Fitting a minibinder to a nucleotidyltransferase domain

How does a small helical protein cover a surface where oily side chains lie right beside charged ones? Burying the first is generally favorable, while burying the second costs energy unless a partner replaces the lost water. That was the problem posed by a site on a polymerase beta nucleotidyltransferase domain-containing protein from Eggerthellaceae. Every structure here was predicted and every binding outcome inferred from those predictions, with nothing measured.

The target sequence was: MSQAISIYLREDVIRRLDAAVERCAAQDRAQGLEGRQVTSRSKLIERIIERYLDGEDPKFGMKEIQYHVIDLAKEYGAAKVSLFGSYARGEATDSSDVDILLEKGDIRGMQVLDFQDELSKRLGHSVDVVTTAGASERFLQKIRKDEVVLYAASRA

The starting minibinder, 81 residues long, was: PSPAERQRLRDELEDQLADALFFAAYDYDRGEDKSDIVTATAEAAGKVVEVSVPRSAFRTMTQSEILADLLRQAVAAWEAQ

Backbone model:
Amino acid sequence: MSQAISIYLREDVIRRLDAAVERCAAQDRAQGLEGRQVTSRSKLIERIIERYLDGEDPKFGMKEIQYHVIDLAKEYGAAKVSLFGSYARGEATDSSDVDILLEKGDIRGMQVLDFQDELSKRLGHSVDVVTTAGASERFLQKIRKDEVVLYAASRA
Amino acid sequence: PSPAERQRLRDELEDQLADALFFAAYDYDRGEDKSDIVTATAEAAGKVVEVSVPRSAFRTMTQSEILADLLRQAVAAWEAQ
């Protein structure tokens, strides 16, 4: 059972919303969806509201993870930082850990724990770091298929 | 060895043990490794040492405490060679 409601939004918010609707609709059509199956303004608004009411943070995802990773990687002098696991595969839930593969660069010893803890604080999610130096070859081969590079230091 | 050289050797051992510890902790959280003993190896100045903690340490100790214990074992084993 559905009911109509009326709301007032700023013009810039409406423009951003309609741009997102068009992107979603284009994707729906590319997958063969038609008519009422295609994302509309009302459907997207309801989807966003449902995520908020279910406790999801609509800003948390790959973009936010990468923003904080780049900042900390530069501060600590990491050589390379990659995402793997459920976030890299697009399968993460609110309870999923953020799995990070770290090529240490300048980071040594217990500083890896500091990096892990600081990233976890910034993201508000549990972070698990594995270093390339500590990981087995079998593990590294296994995750290569899903690995998403978030940061790589520039070579001089 | 001088105090500075000894510290440098400890730092080298600690770095390797930390890497091994983070990987072991990852495996522990996923239930992949069922061994009663978690082992790690490290090398400094051409000498290789092998150290271990019981798997139960991941339930009863912090990662910092486990690393300190592994490092203590590694230094002792290194000096005994």

The binder met the target mainly through its first helix. Binder residues D15, A18 and D19 lay against the loop holding target K104, R108 and G109. Binder F22, F23 and Y26 covered a largely hydrophobic surface that included target F84, V112, L113, V130 and F139, while L67, on the binder's third helix, rested on target M110. Each design in the series carried one mutation in the binder and was compared with the best so far, the working design.

The series began with D to T at position 19, in the first helix. The aspartate had formed a salt bridge with target K104 and a hydrogen bond to T131, and had lain against A133 and G134. Predicted binding was greatly reduced, and the starting design was retained. The variant could not be placed on the target with confidence. A likely reason was that threonine, short and neutral, could not pair with the lysine's charge.

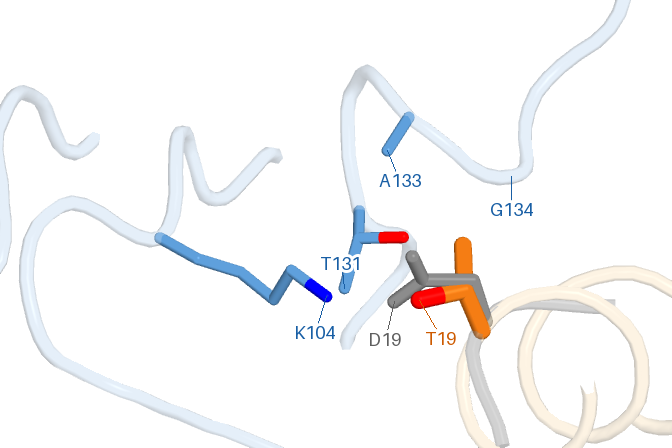
D to T at position 19, with the variant laid onto the earlier pose, the old side chain gray, the new one orange, and target K104, T131, A133 and G134 blue. Each close-up shows one of several predicted models, with close polar atoms joined by dashes; the description keeps to bonds found in a majority of the models.

Next came D to I at position 33, in a binder loop where the aspartate had made no consistent contact with the target. Predicted affinity rose, and this became the working design. Isoleucine made no consistent contact either, so the interface did not explain the gain.

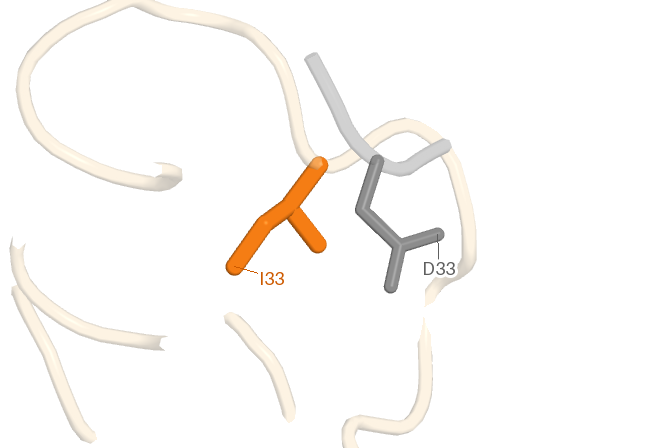
D to I at position 33, with no target residue near enough to be drawn.

Back in the first helix, E to D at position 14 shortened a side chain that had rested on target G109. Computed binding stayed about level, and glutamate was kept. The aspartate only grazed G109, which suggested that this contact contributed little.

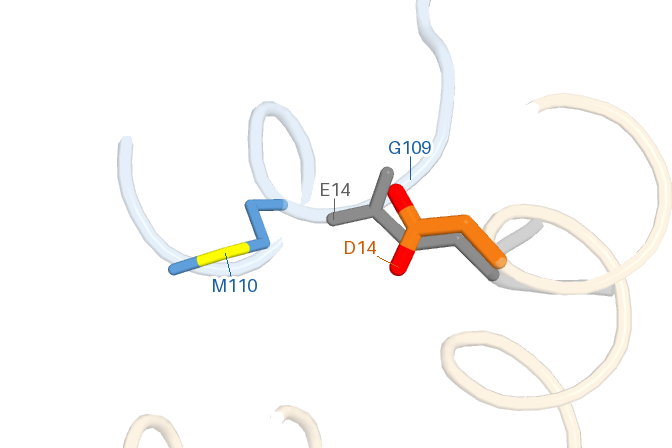
E to D at position 14, beside target G109 and M110.

The neighboring residue was changed next, D to L at position 15. This aspartate had paired with target K104, leaned on R108 and hydrogen bonded to the backbone of G109. Predicted affinity fell steeply, and the mutation was dropped. No reliable bound arrangement emerged. Leucine resembles aspartate in shape but can form neither polar interaction, which probably accounted for the loss.

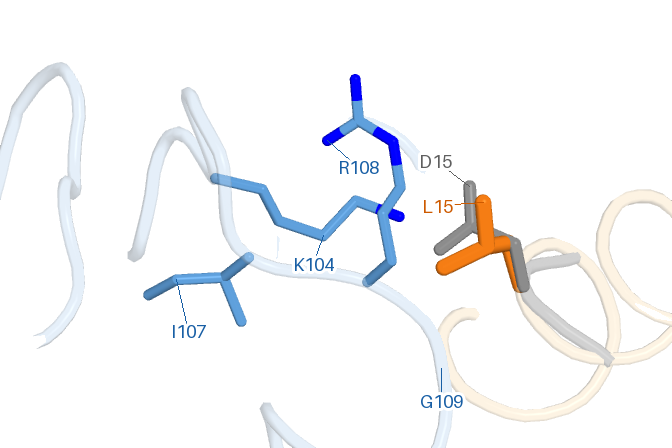
D to L at position 15, with the variant laid onto the earlier pose beside target K104, I107, R108 and G109.

F to M at position 23 replaced a first-helix ring that had sat against target V130, G134, A135, S136 and F139. Predicted binding was improved, and methionine joined I33 in the working design. It kept all of those contacts except S136. A slimmer, more flexible side chain may have fitted this surface more easily than a rigid ring.

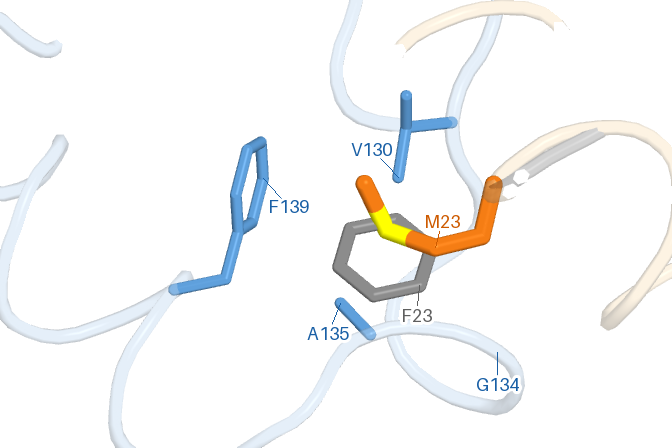
F to M at position 23, with the old binder laid onto the new pose beside target V130, G134, A135 and F139.

With E to K at position 14, the charge resting on target G109 was reversed. Computed binding went down sharply, so glutamate stayed. The prediction gave no trustworthy placement from which to read contacts. One plausible cause was repulsion, since that target loop already carried positive charges at K104 and R108.

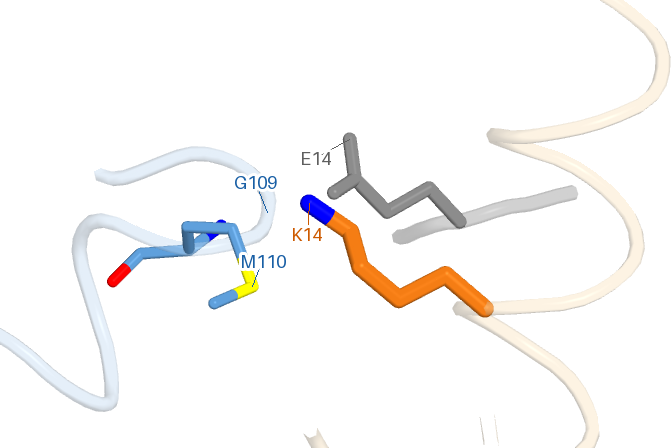
E to K at position 14, with target G109 and M110.

Another design made the same G109 contact hydrophobic, with E to I at position 14. Predicted binding was reduced, and the mutation was set aside. Isoleucine reached both G109 and M110 of the target, but binder D15 lost its salt bridge to target K104, and binder A18 and M23 came away from target G109 and G134, respectively. Isoleucine branches close to the backbone, and that bulk may have shifted how the helix sat.

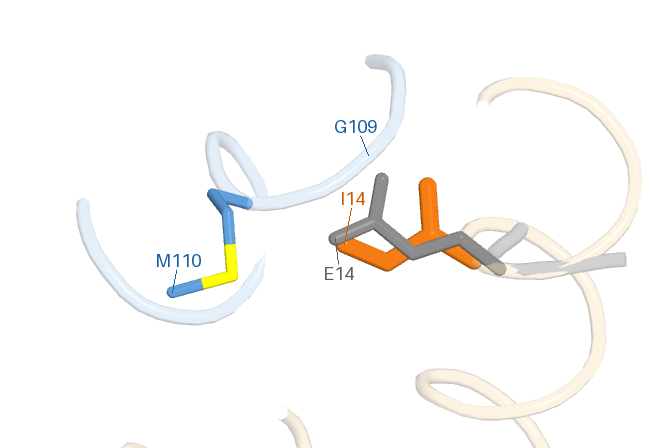
E to I at position 14, near target G109 and M110.

Farther along the first helix came D to K at position 29. The aspartate had lain near two target aspartates, D97 and D128. Computed binding went up, and the lysine was carried forward. It formed salt bridges with both acids, lay against D128 and hydrogen bonded to target S126. The gain could have come from ending the repulsion, from adding attraction, or from both, and this design alone could not separate them.

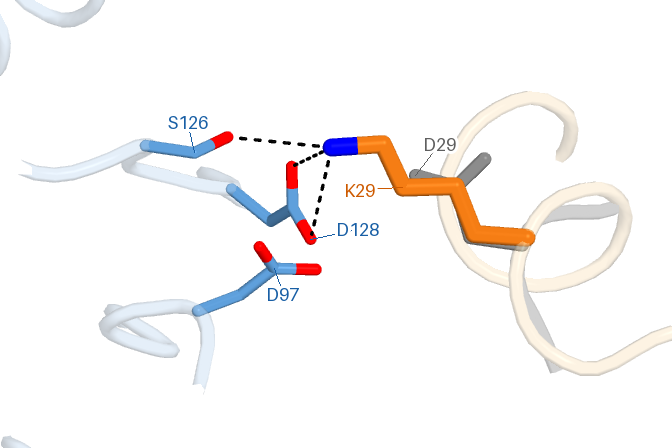
D to K at position 29, with target D97, S126 and D128.

On the third helix, S to Y at position 64 enlarged a residue that had only brushed target M110 and L113. Predicted binding was essentially unchanged, and serine remained. The tyrosine settled against both residues and hydrogen bonded to target D114, while binder F22 gained a contact with target V129. The added contacts did not explain the flat result.

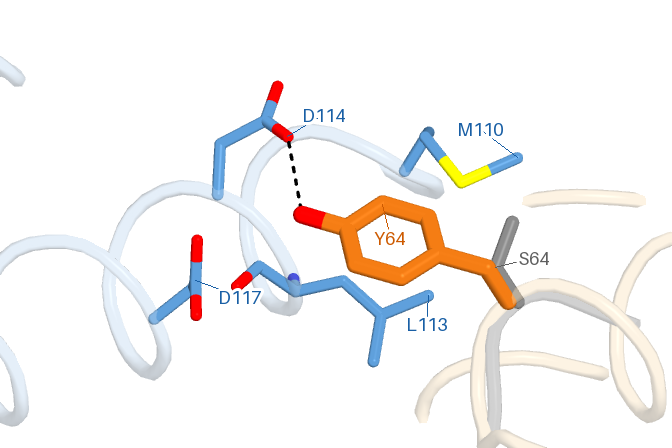
S to Y at position 64, with target M110, L113, D114 and D117.

D to T at position 15 put a small polar residue in place of the aspartate that had engaged target K104, R108 and the G109 backbone. There was a large fall in predicted affinity, and aspartate was retained. Threonine scarcely reached K104 or G109, and binder F22 lost touch with target Q116. Taken with the leucine result, this suggested that the site called for a carboxylate, which a hydroxyl could not replace.

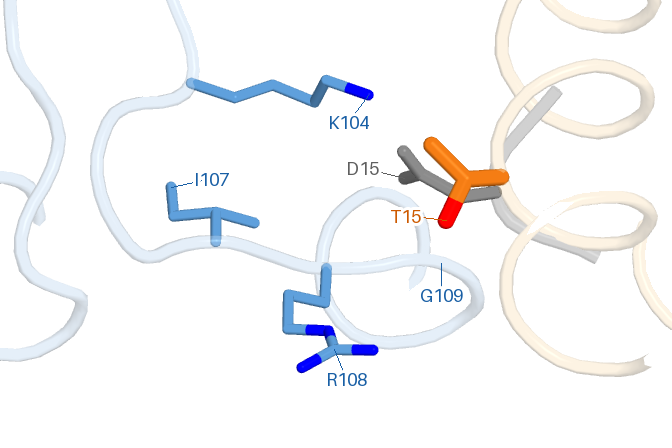
D to T at position 15, with target K104, I107, R108 and G109.

D to E at position 15 kept the charge facing those same target residues and lengthened the side chain by one carbon. Computed binding went down, though less than with leucine or threonine, and aspartate again stayed. Glutamate preserved the K104 salt bridge and the R108 contact, but the hydrogen bond to G109 disappeared, as did the contact of binder F22 with target Q116. Apparently the shorter acid had the reach to satisfy lysine and backbone together.

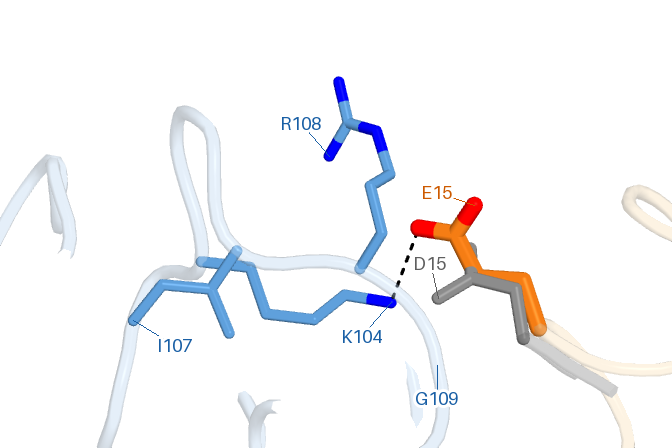
D to E at position 15, beside target K104, I107, R108 and G109.

Then came F to L at position 22, where the first-helix ring had pressed against V112, L113 and Q116 on a target helix. Predicted affinity rose, and leucine entered the working design. It kept V112 and L113 and traded Q116 for V129 on a target strand. Binder D19 also gained packing against target K104 and lost it against A133. Removing the bulky ring may have let the helix seat more comfortably.

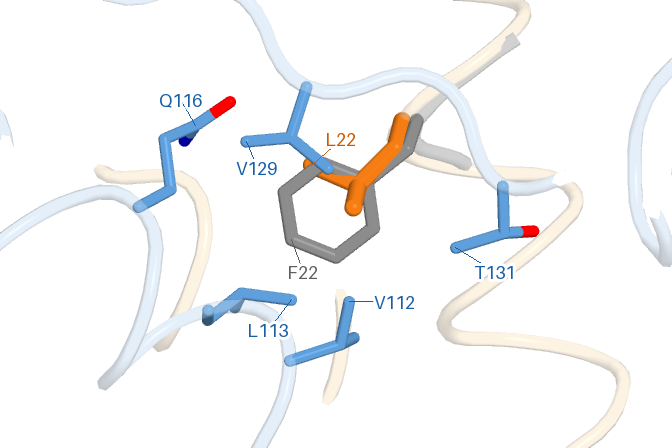
F to L at position 22, with target V112, L113, Q116, V129 and T131.

L to S at position 22 then cut back the side chain that had touched target V112, L113 and V129. Computed binding held roughly steady, and leucine was kept. Serine only skimmed those residues and V130, while binder D19 shifted its packing from target T131 to A133 and binder M23 lost target V130. So the earlier gain probably owed more to the ring's removal than to leucine's own contacts.

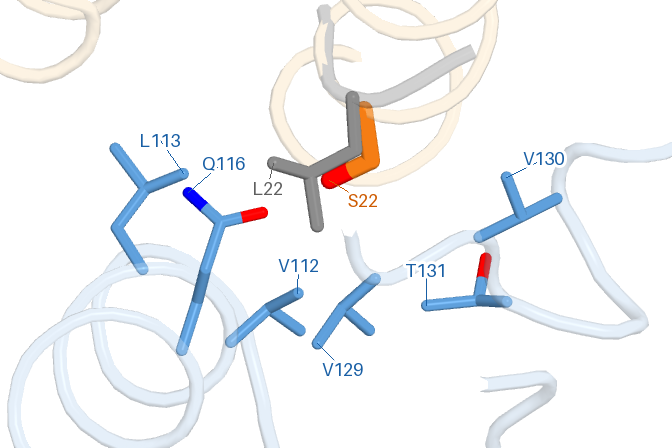
L to S at position 22, with target V112, L113, Q116, V129, V130 and T131.

M to Q at position 23 gave a polar residue of similar length the place of the methionine, which by then lay on target V130, A135 and F139. Predicted affinity hardly moved, and methionine stayed. Glutamine made only glancing contact with those residues and G134. Here too, a flexible shape seemed to matter more than close hydrophobic contact.

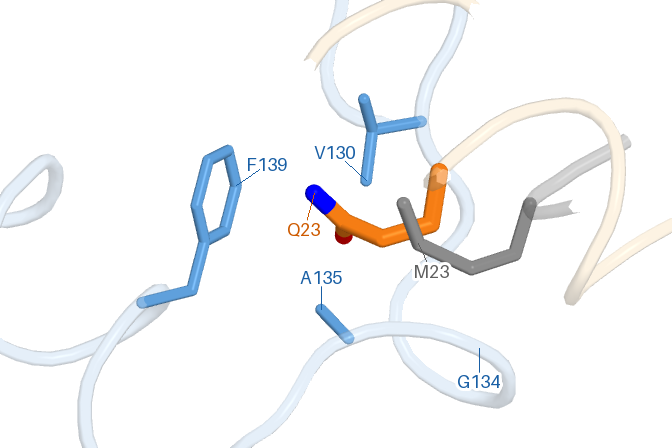
M to Q at position 23, with target V130, G134, A135 and F139.

The glutamate resting on target G109 was replaced again, with E to L at position 14. This left predicted binding about unchanged, and the mutation was not adopted. Leucine touched target G109 and M110, while binder A18 and D19 lost their packing against target G109 and K104, respectively. The negative charge therefore appeared dispensable, and isoleucine's penalty more likely came from its shape than from its hydrophobicity.

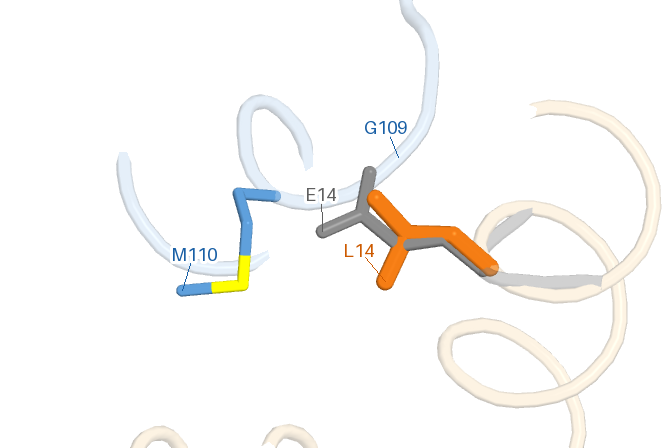
E to L at position 14, with target G109 and M110.

K to L at position 29 removed the amine that had bridged target D97 and D128 and hydrogen bonded to S126. Computed binding remained much the same, and the working design kept its lysine. Leucine made only faint contact with the two acids. Since the salt bridges could go at so little cost, the earlier benefit probably came mostly from taking a negative charge away from them.

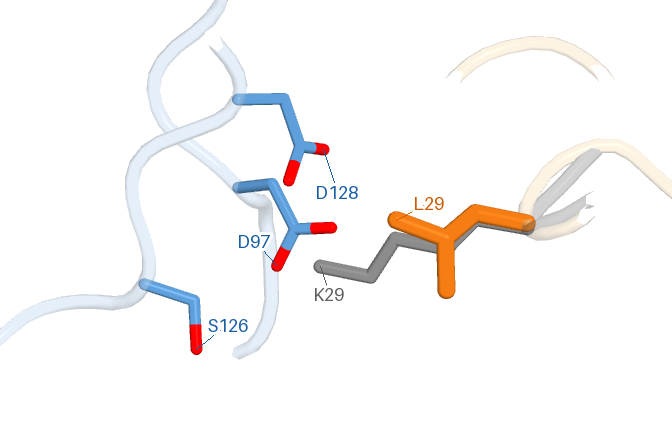
K to L at position 29, with target D97, S126 and D128.

The best design overall thus carried F to L at position 22, F to M at position 23, D to K at position 29 and D to I at position 33. Its predicted binding was greatly improved over the start, and its interface was modelled with confidence. The first helix supplied most of that interface. From the third helix, binder Q63 lay on target L113 and hydrogen bonded to Q116, and binder L67 still rested on target M110.

Its sequence was: PSPAERQRLRDELEDQLADALLMAAYDYKRGEIKSDIVTATAEAAGKVVEVSVPRSAFRTMTQSEILADLLRQAVAAWEAQ

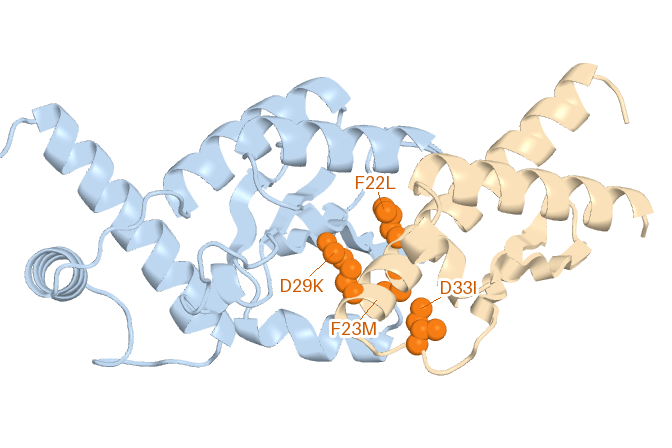
The whole final complex, with the target pale blue, the binder pale orange and the side chains that differ from the start as orange spheres.

So what did this target want from a binder? Above all, the predictions favored aspartates at binder positions 15 and 19, both paired with target K104, one also bonded to the G109 backbone and the other to T131. Every neutral replacement tried there was very costly, and at position 15 even glutamate fell short. At binder positions 22 and 23, they favored side chains less bulky than phenylalanine, namely leucine and methionine, with serine and glutamine, respectively, doing about as well. Binder A18, Y26 and L67 contributed packing but were never varied, so their importance remained untested.

The predictions also favored keeping an acid away from binder position 29, beside target D97 and D128, where lysine and leucine served about equally. Binder position 14 accepted glutamate, aspartate or leucine, while isoleucine and especially lysine were residues to avoid. Isoleucine was preferred to aspartate at loop position 33, for reasons the contacts did not reveal, and tyrosine at position 64 added contacts without raising predicted affinity. Overall, the predictions rewarded precisely placed acids, the removal of like charges and modest side-chain bulk more than they rewarded extra contact.